User: The target is an MPN domain-containing protein from Bacillaceae.

Target sequence: MKNDALNIPLSVYNEMVQHGLEELPYEACGILSGREKQVSTLWKLQNEKRARNSYFVSAQTVSAVLDEINGNGEKPIAIYHTHPTAKAAPSQIDIDCHPHSSIYMIIISYRQKIPVARCFFILEKSFRELLLKIE

Starting minibinder: PPYLNGLSDEVKAYLEDKLAQLEALSTPSYENYLKRGEIYKEIYDRLEELIAKAKDPEYAKRLQFAKDVIFFQGLLSPDYSFDKNN

Predicted complex (target, then binder):
């Protein structure tokens, strides 16, 4: 019941969705941090390449964000990325690139007029959906 | 790279070799995506093993940090952009 939900504050959720809107038609991504299944903080990642089918974030940028997360006494909980035109579901590449770990994946689709966000746990070339509980 | 600071010379050499292999496979293609995925899995599994064996909590944290940097960059790198309509 509660084990099937990732909790996200409304303000963080809105900022995450807004980030994806601002980056259209390009993909956006970021890291969510907090404690266990409670999100506290959004970390927007800037695509260091400006191409439609390419996204790059340097190890330096990732390292700096993870240092800040640790400095806040938090842990990374989830990544998010956006689908400008595809549905909110993990692709085969999402599944294949997400090795065994405790990090959740949020996918936000802008395919429809109202963005759709869904949360997944990916394990061993398989996945299950969790409730994204917005508070 | 600075995120490897504090790891043993052996672990640093291992990771630097794996990171060089990934760099050599940076051109987007299905074949390179699969090869990069195998290398990321090797790194992940090795670091998990080392973390489980680490007796010093601070060393374990440094291993975890390196794993997190490599893992998140791998998910946020050019091989992700190869995914079009699958």
């Amino acid at each position: 019941m509660k084990n099937d939900a990732l909790n996200i504050p409304l303000s963080v959720y809105n900022e995450m969705v807004q980030h994806g809107l601002e980056e259209l038609p390009y993909e956006a991504c970021g890291i969510l941090s907090g404690r266990e299944k409670q999100v506290s903080t959004l970390w927007k990642l800037q695509n260091e390449k400006r191409a439609r089918n390419s996204y790059f974030v340097s190890a330096q940028t990732v390292s700096a964000v993870l240092d800040e997360i640790n400095g806040n006494g938090e842990k990374p909980i989830a990544i998010y990325h956006t689908h400008p035109t595809a549905k909110a579901a993990p692709s085969q590449i999402d599944i294949d690139c997400h090795p065994h770990s405790s990090i959740y994946m949020i996918i936000i689709s802008y395919r429809q007029k109202i963005p759709v966000a869904r949360c997944f746990f990916i394990l061993e070339k398989s996945f299950r959906e969790l409730l994204l509980k917005i508070e | 790279p600075p995120y490897l600071n504090g790891l043993s010379d052996e672990v640093k050499a291992y990771l630097e070799d794996k990171l060089a292999q990934l760099e050599a496979l940076s051109t987007p293609s299905y074949e390179n995506y699969l090869k990069r995925g195998e290398i990321y899995k090797e790194i992940y599994d090795r670091l998990e093993e080392l973390i489980a064996k680490a007796k010093d909590p601070e060393y374990a944290k440094r291993l975890q940090f390196a794993k997190d940097v490599i893992f998140f960059q791998g998910l946020l790198s050019p091989d992700y952009s190869f995914d079009k309509n699958n």

Model: All structures and shifts in binding discussed here are computed, with no measurement to confirm them.

User: What does Tyr3Phe + Tyr80Glu do in the binder?

Model: Affinity is expected to stay about level. Glu80 hydrogen-bonds to target Thr85 and Ala86 but approaches the like-charged Glu27, while Phe3 adds target Ser63. The binder repositions and loses its backbone bond to target Val57, perhaps cancelling the gains. The start remains the current lead.

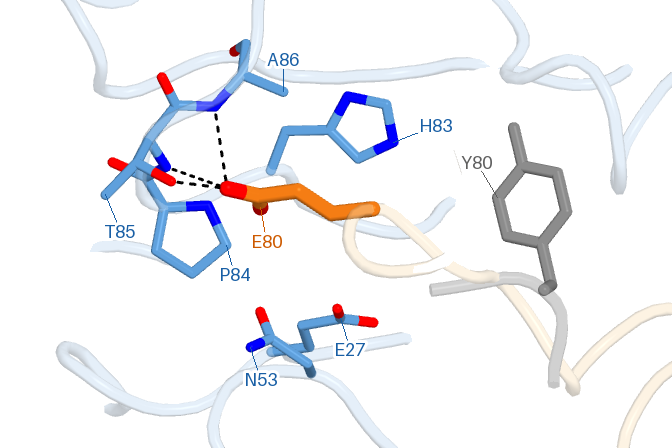
Tyr80Glu near target Glu27, Thr85 and Ala86, with the old binder overlaid on the new pose (old side chain gray, new orange, target blue). Throughout, dashed lines are the polar contacts of just the one model drawn; the text counts only contacts that most of the models share.

User: And Phe65Lys + Val69Phe?

Model: This mutant is expected to reduce affinity sharply, and it cannot be placed reliably. Both original helix residues rest against target Ser63 and Leu66, where added charge or bulk may fit poorly.

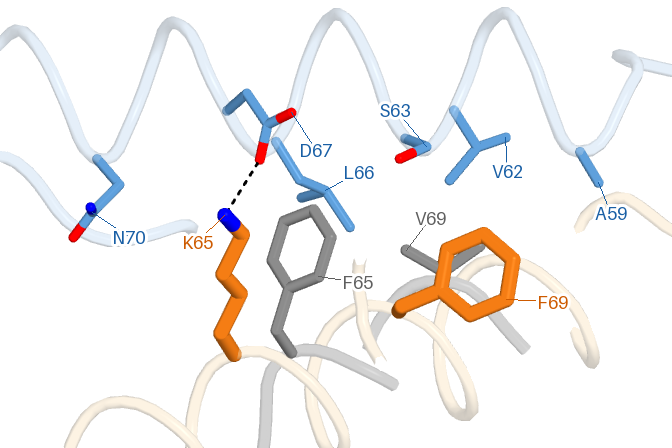
Phe65Lys + Val69Phe beside target Ser63, Leu66 and Asp67.

User: What about Phe72Tyr + Leu76Ala?

Model: A large drop in affinity is expected. Ala76 gives up leucine's contacts with target Cys29, Leu45 and Tyr55, Tyr72 loses target Ile79, and the binder shifts. Removing carbon and adding a hydroxyl could each hurt on this hydrophobic surface.

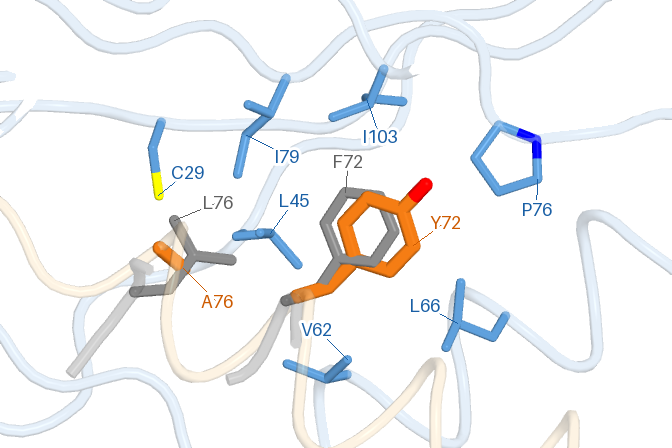
Phe72Tyr + Leu76Ala among target Cys29, Leu45, Leu66 and Ile79.

User: Tyr33Phe + Val69Ala?

Model: The pair is expected to reduce affinity. Phe33 keeps target Ile93 but loses Cys97, and the shorter Ala69 only grazes target Val62 and Leu66. Either loss of packing may matter.

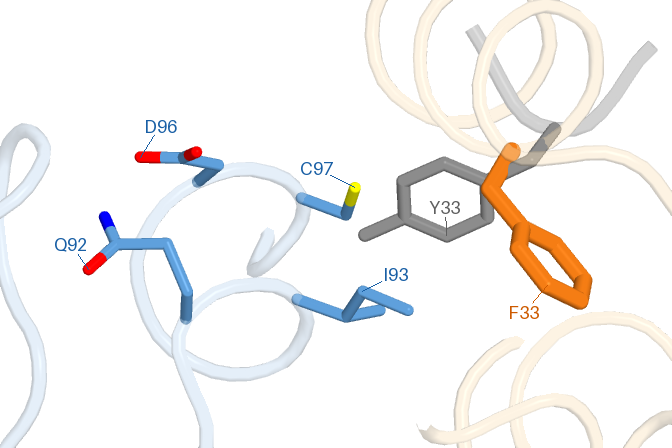
Tyr33Phe near target Ile93 and Cys97.

User: How does Phe65Met + Asp68Ala fare?

Model: Weaker binding is expected. Met65 hardly reaches the target's Ser63 and Asp67 and leaves its Leu66, all covered by the ring before. Binder Asp68 makes little contact, so the missing ring is the likelier cause.

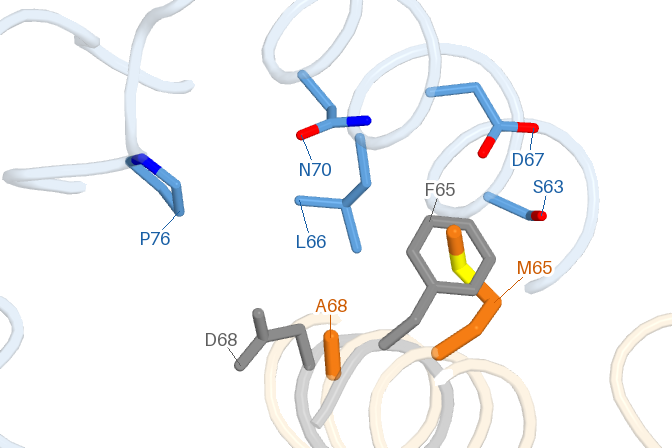
Phe65Met + Asp68Ala beside target Ser63, Leu66 and Asp67.

User: Phe71Ser + Ser77Arg?

Model: Expected affinity is essentially unchanged. Ser71 surrenders most of the ring's contact with target Pro99, Ser101 and Ile103, but binder Tyr40 and Leu75 pick up Pro99 and Ile103, possibly compensating. Arg77, like serine, just brushes target Tyr55. The change is not kept.

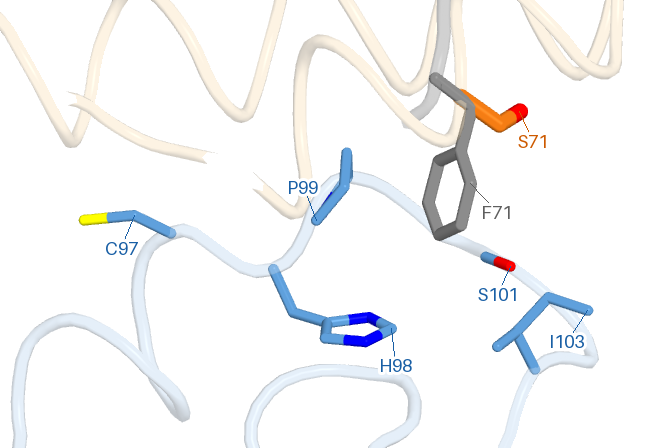
Phe71Ser near target Pro99, Ser101 and Ile103.

User: What happens with Phe71Tyr + Leu76Arg?

Model: It is expected to reduce affinity. Tyr71 gains a hydrogen bond to target His98, but Arg76 loses leucine's packing and backbone bond to target Val57. A charged side chain probably suits that nonpolar pocket badly.

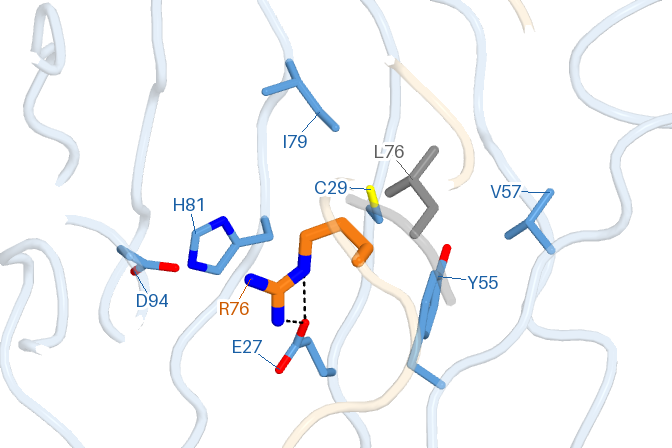
Leu76Arg near target Cys29, Tyr55, Val57 and Asp94.

User: And Tyr44Gly + Val69Ser?

Model: Expected affinity falls. Gly44 loses tyrosine's packing and hydrogen bond with target His100, and glycine may also loosen the helix. Ser69 trades valine's nonpolar contacts for a hydrogen bond to target Ser63.

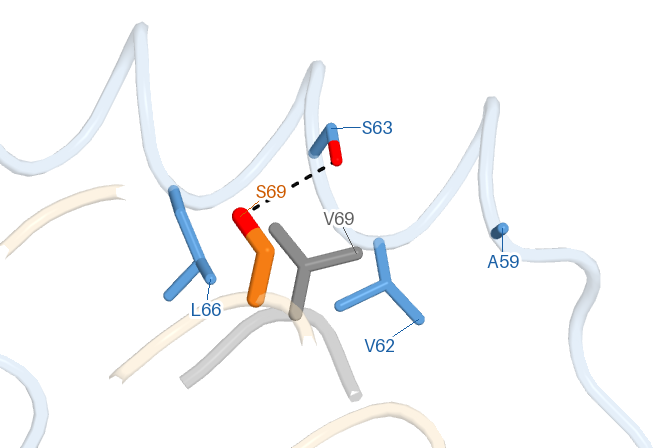
Val69Ser beside target Ser63 and Leu66.

User: Pro78Tyr + Tyr80Thr?

Model: No clear difference in affinity is expected. The new residues form backbone bonds with target Tyr55 and Asn53, respectively, but binder Tyr33 and Tyr44 lose packing against target Cys97 and His100, perhaps offsetting that. The start is still the current lead.

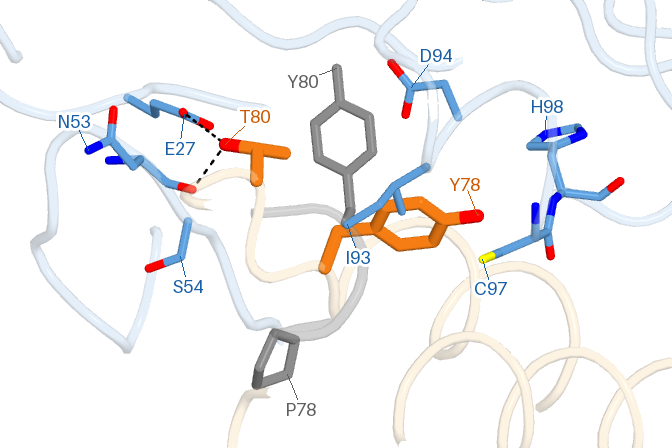
Pro78Tyr + Tyr80Thr near target Asn53, Ser54 and Ile93, with the old binder overlaid on the new pose.

User: What about Phe72Lys + Pro78Phe?

Model: This is expected to reduce affinity greatly, and no dependable binding arrangement emerges. Phe72 normally nestles among target Ile31, Leu66, Pro76, Ile79 and Ile103. Since an aromatic residue at binder position 78 was just tolerated, burying lysine's charge is the stronger suspect.

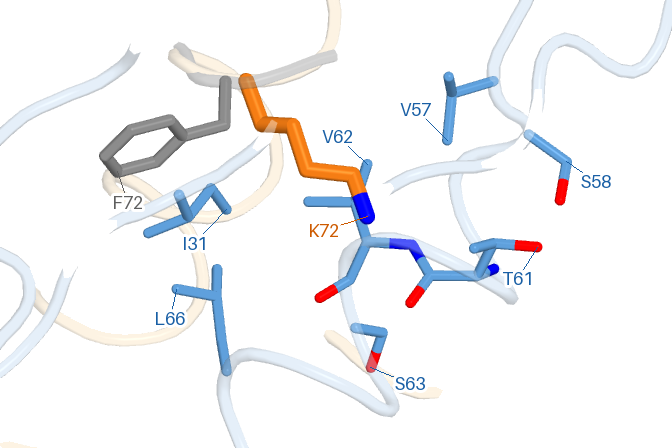
Phe72Lys overlaid on the earlier pose, near target Ile31, Val62 and Leu66.

User: Phe82Leu + Asn86Tyr?

Model: Affinity is expected to hold roughly steady, so neither change is kept. In the binder's tail, Leu82 lets go of target Ile93, while Tyr86 hydrogen-bonds to target Glu27 and meets Asn53 and His83, apparently an even trade.

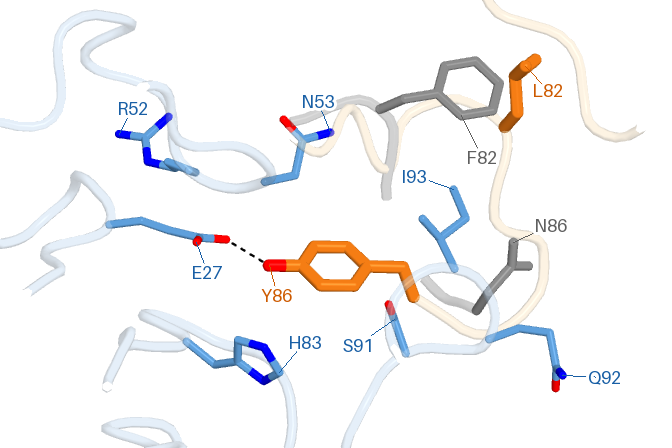
Phe82Leu + Asn86Tyr near target Glu27, Asn53, His83 and Ile93.

User: How about Tyr33Arg + Leu76Gly?

Model: The mutant is expected to reduce affinity. Arg33 loses target Cys97, and Gly76 has no side chain to fill the pocket at target Cys29, Leu45 and Val57. The binder also settles differently.

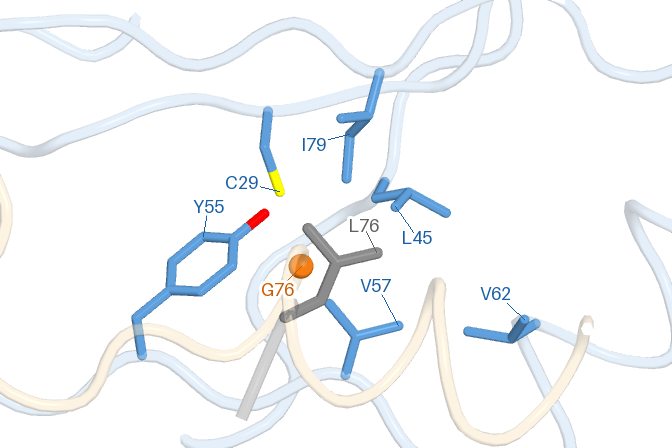
Leu76Gly near target Cys29, Leu45, Tyr55 and Val57.

User: Tyr40His + Pro78Lys?

Model: This is expected to enhance affinity, and it becomes the current lead. His40 reaches target Pro99, where tyrosine had no lasting contact. Unlike proline, Lys78 has a backbone NH available for strand pairing; it bonds with target Tyr55, lies against Ile93 and forms a salt bridge with Asp94. Tyr78 paired similarly without a net gain, so the charge or His40 may make the difference.

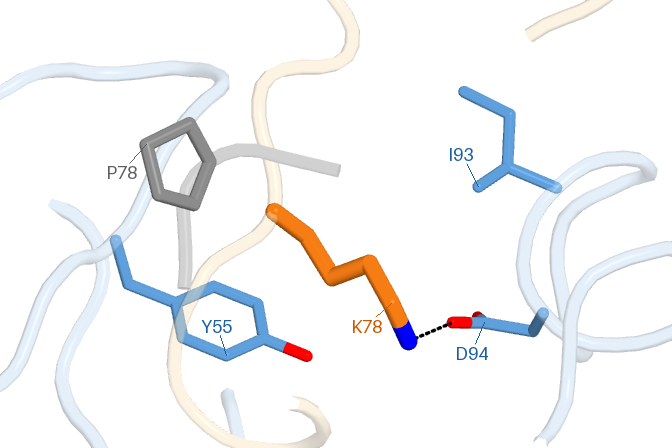
Pro78Lys with target Tyr55, Ile93 and Asp94, the old binder overlaid on the new pose.

User: What does Val69Ala + Ser81Ala do to that lead?

Model: It is expected to reduce affinity. Ala69 again loses valine's snug fit against target Ser63 and Leu66. Binder residue 81 only skims target Asn53 either way, which points toward the valine.

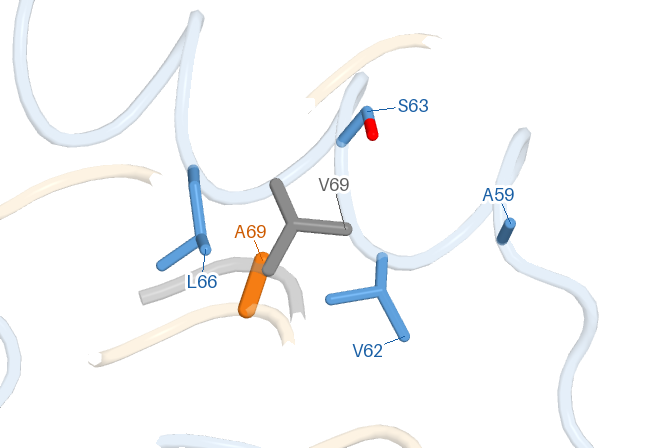
Val69Ala beside target Val62, Ser63 and Leu66.

User: And Val69Ile + Leu76Phe?

Model: Lower affinity is expected. Ile69 matches valine's contacts and Phe76 adds target Tyr55, yet binder Gln73 loses target Val62 and binder Leu75 loses its bond to Tyr55. The extra bulk may displace neighbors.

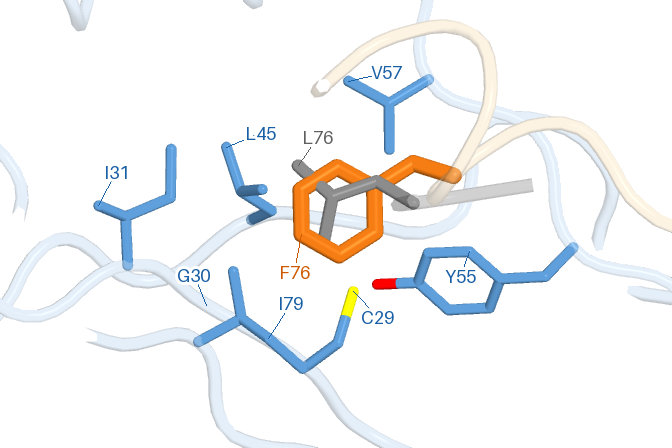
Leu76Phe among target Cys29, Ile31, Tyr55 and Val57.

User: Phe72Ile + Gly74Glu?

Model: Together they are expected to enhance affinity, and this mutant takes over as the current lead. Ile72 stays hydrophobic, exchanging target Ile79 for Ile31 and Val62. Glu74 reaches target Pro99, which glycine did not, and may steady the binder's helix. Their contributions cannot be separated.

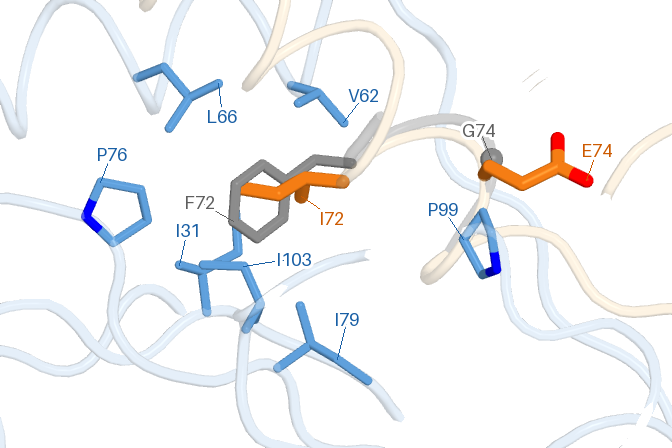
Phe72Ile + Gly74Glu near target Ile31, Val62, Leu66 and Pro99.

User: What about Tyr33Met + Leu76Phe?

Model: The changes are expected to reduce affinity. Met33 retains target Ile93 and Cys97, and Phe76 adds target Gly30, Leu45 and Tyr55. The contacts do not explain the decline, though crowding is possible.

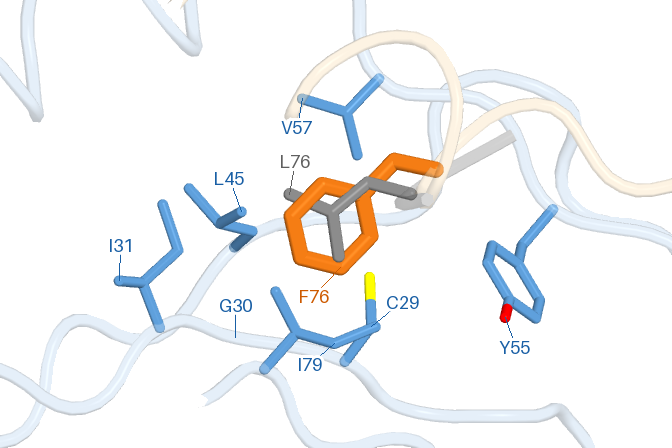
Leu76Phe among target Gly30, Leu45, Tyr55 and Val57.

User: Lys41Glu + Asp79Asn?

Model: Expected affinity hardly moves, so the current lead stands. Glu41 draws back from target His100, and neutral Asn79 keeps target Ser54 but loses the salt bridge to Lys49. New contacts from binder Tyr44 and Tyr80 may compensate.

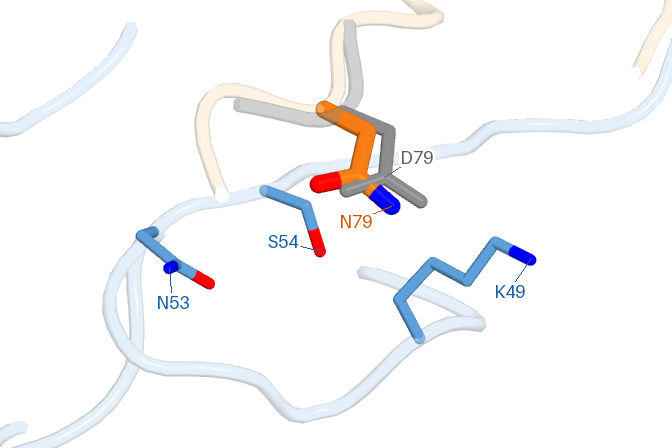
Asp79Asn near target Lys49, Asn53 and Ser54.

User: Which design is best overall, and what does this target want?

Model: The best carries Tyr40His + Phe72Ile + Gly74Glu + Pro78Lys and is expected to enhance affinity greatly over the start.

Final sequence: PPYLNGLSDEVKAYLEDKLAQLEALSTPSYENYLKRGEIHKEIYDRLEELIAKAKDPEYAKRLQFAKDVIFIQELLSKDYSFDKNN

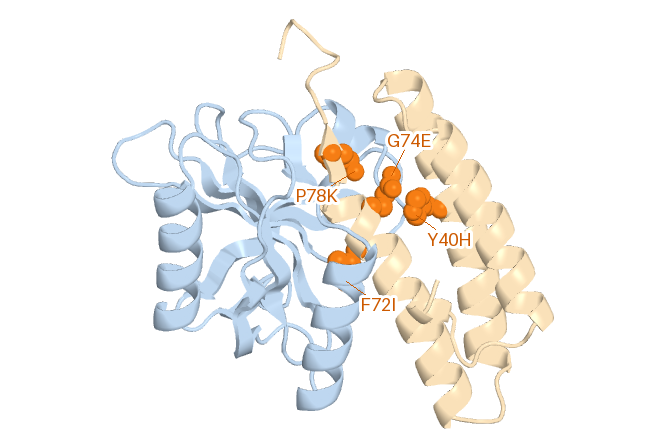
The final complex, target pale blue and binder pale orange, with changed side chains as orange spheres.

The predictions favor a binder helix presenting nonpolar side chains of the right size: Phe65 and Val69 against target Ser63 and Leu66, Ile72 among target Ile31, Val62 and Ile103, and Leu76 in the pocket at target Cys29, Val57 and Ile79.

They also favor backbone bonds from binder Leu76, Lys78 and Tyr80 to target Val57, Tyr55 and Asn53. Lys78 keeps that pairing in the final model, though not its salt bridge. Around this core, binder Tyr33 covers target Ile93 and Cys97, His40 and Glu74 meet target Pro99, and Tyr44 rests on target His100. Binder position 71 and the tail appear more forgiving.

Because changes come in pairs, individual blame is inferred, but the predictions argue against charge at binder positions 65, 72 and 76, replacing Tyr33, and shrinking or enlarging Val69 or Leu76.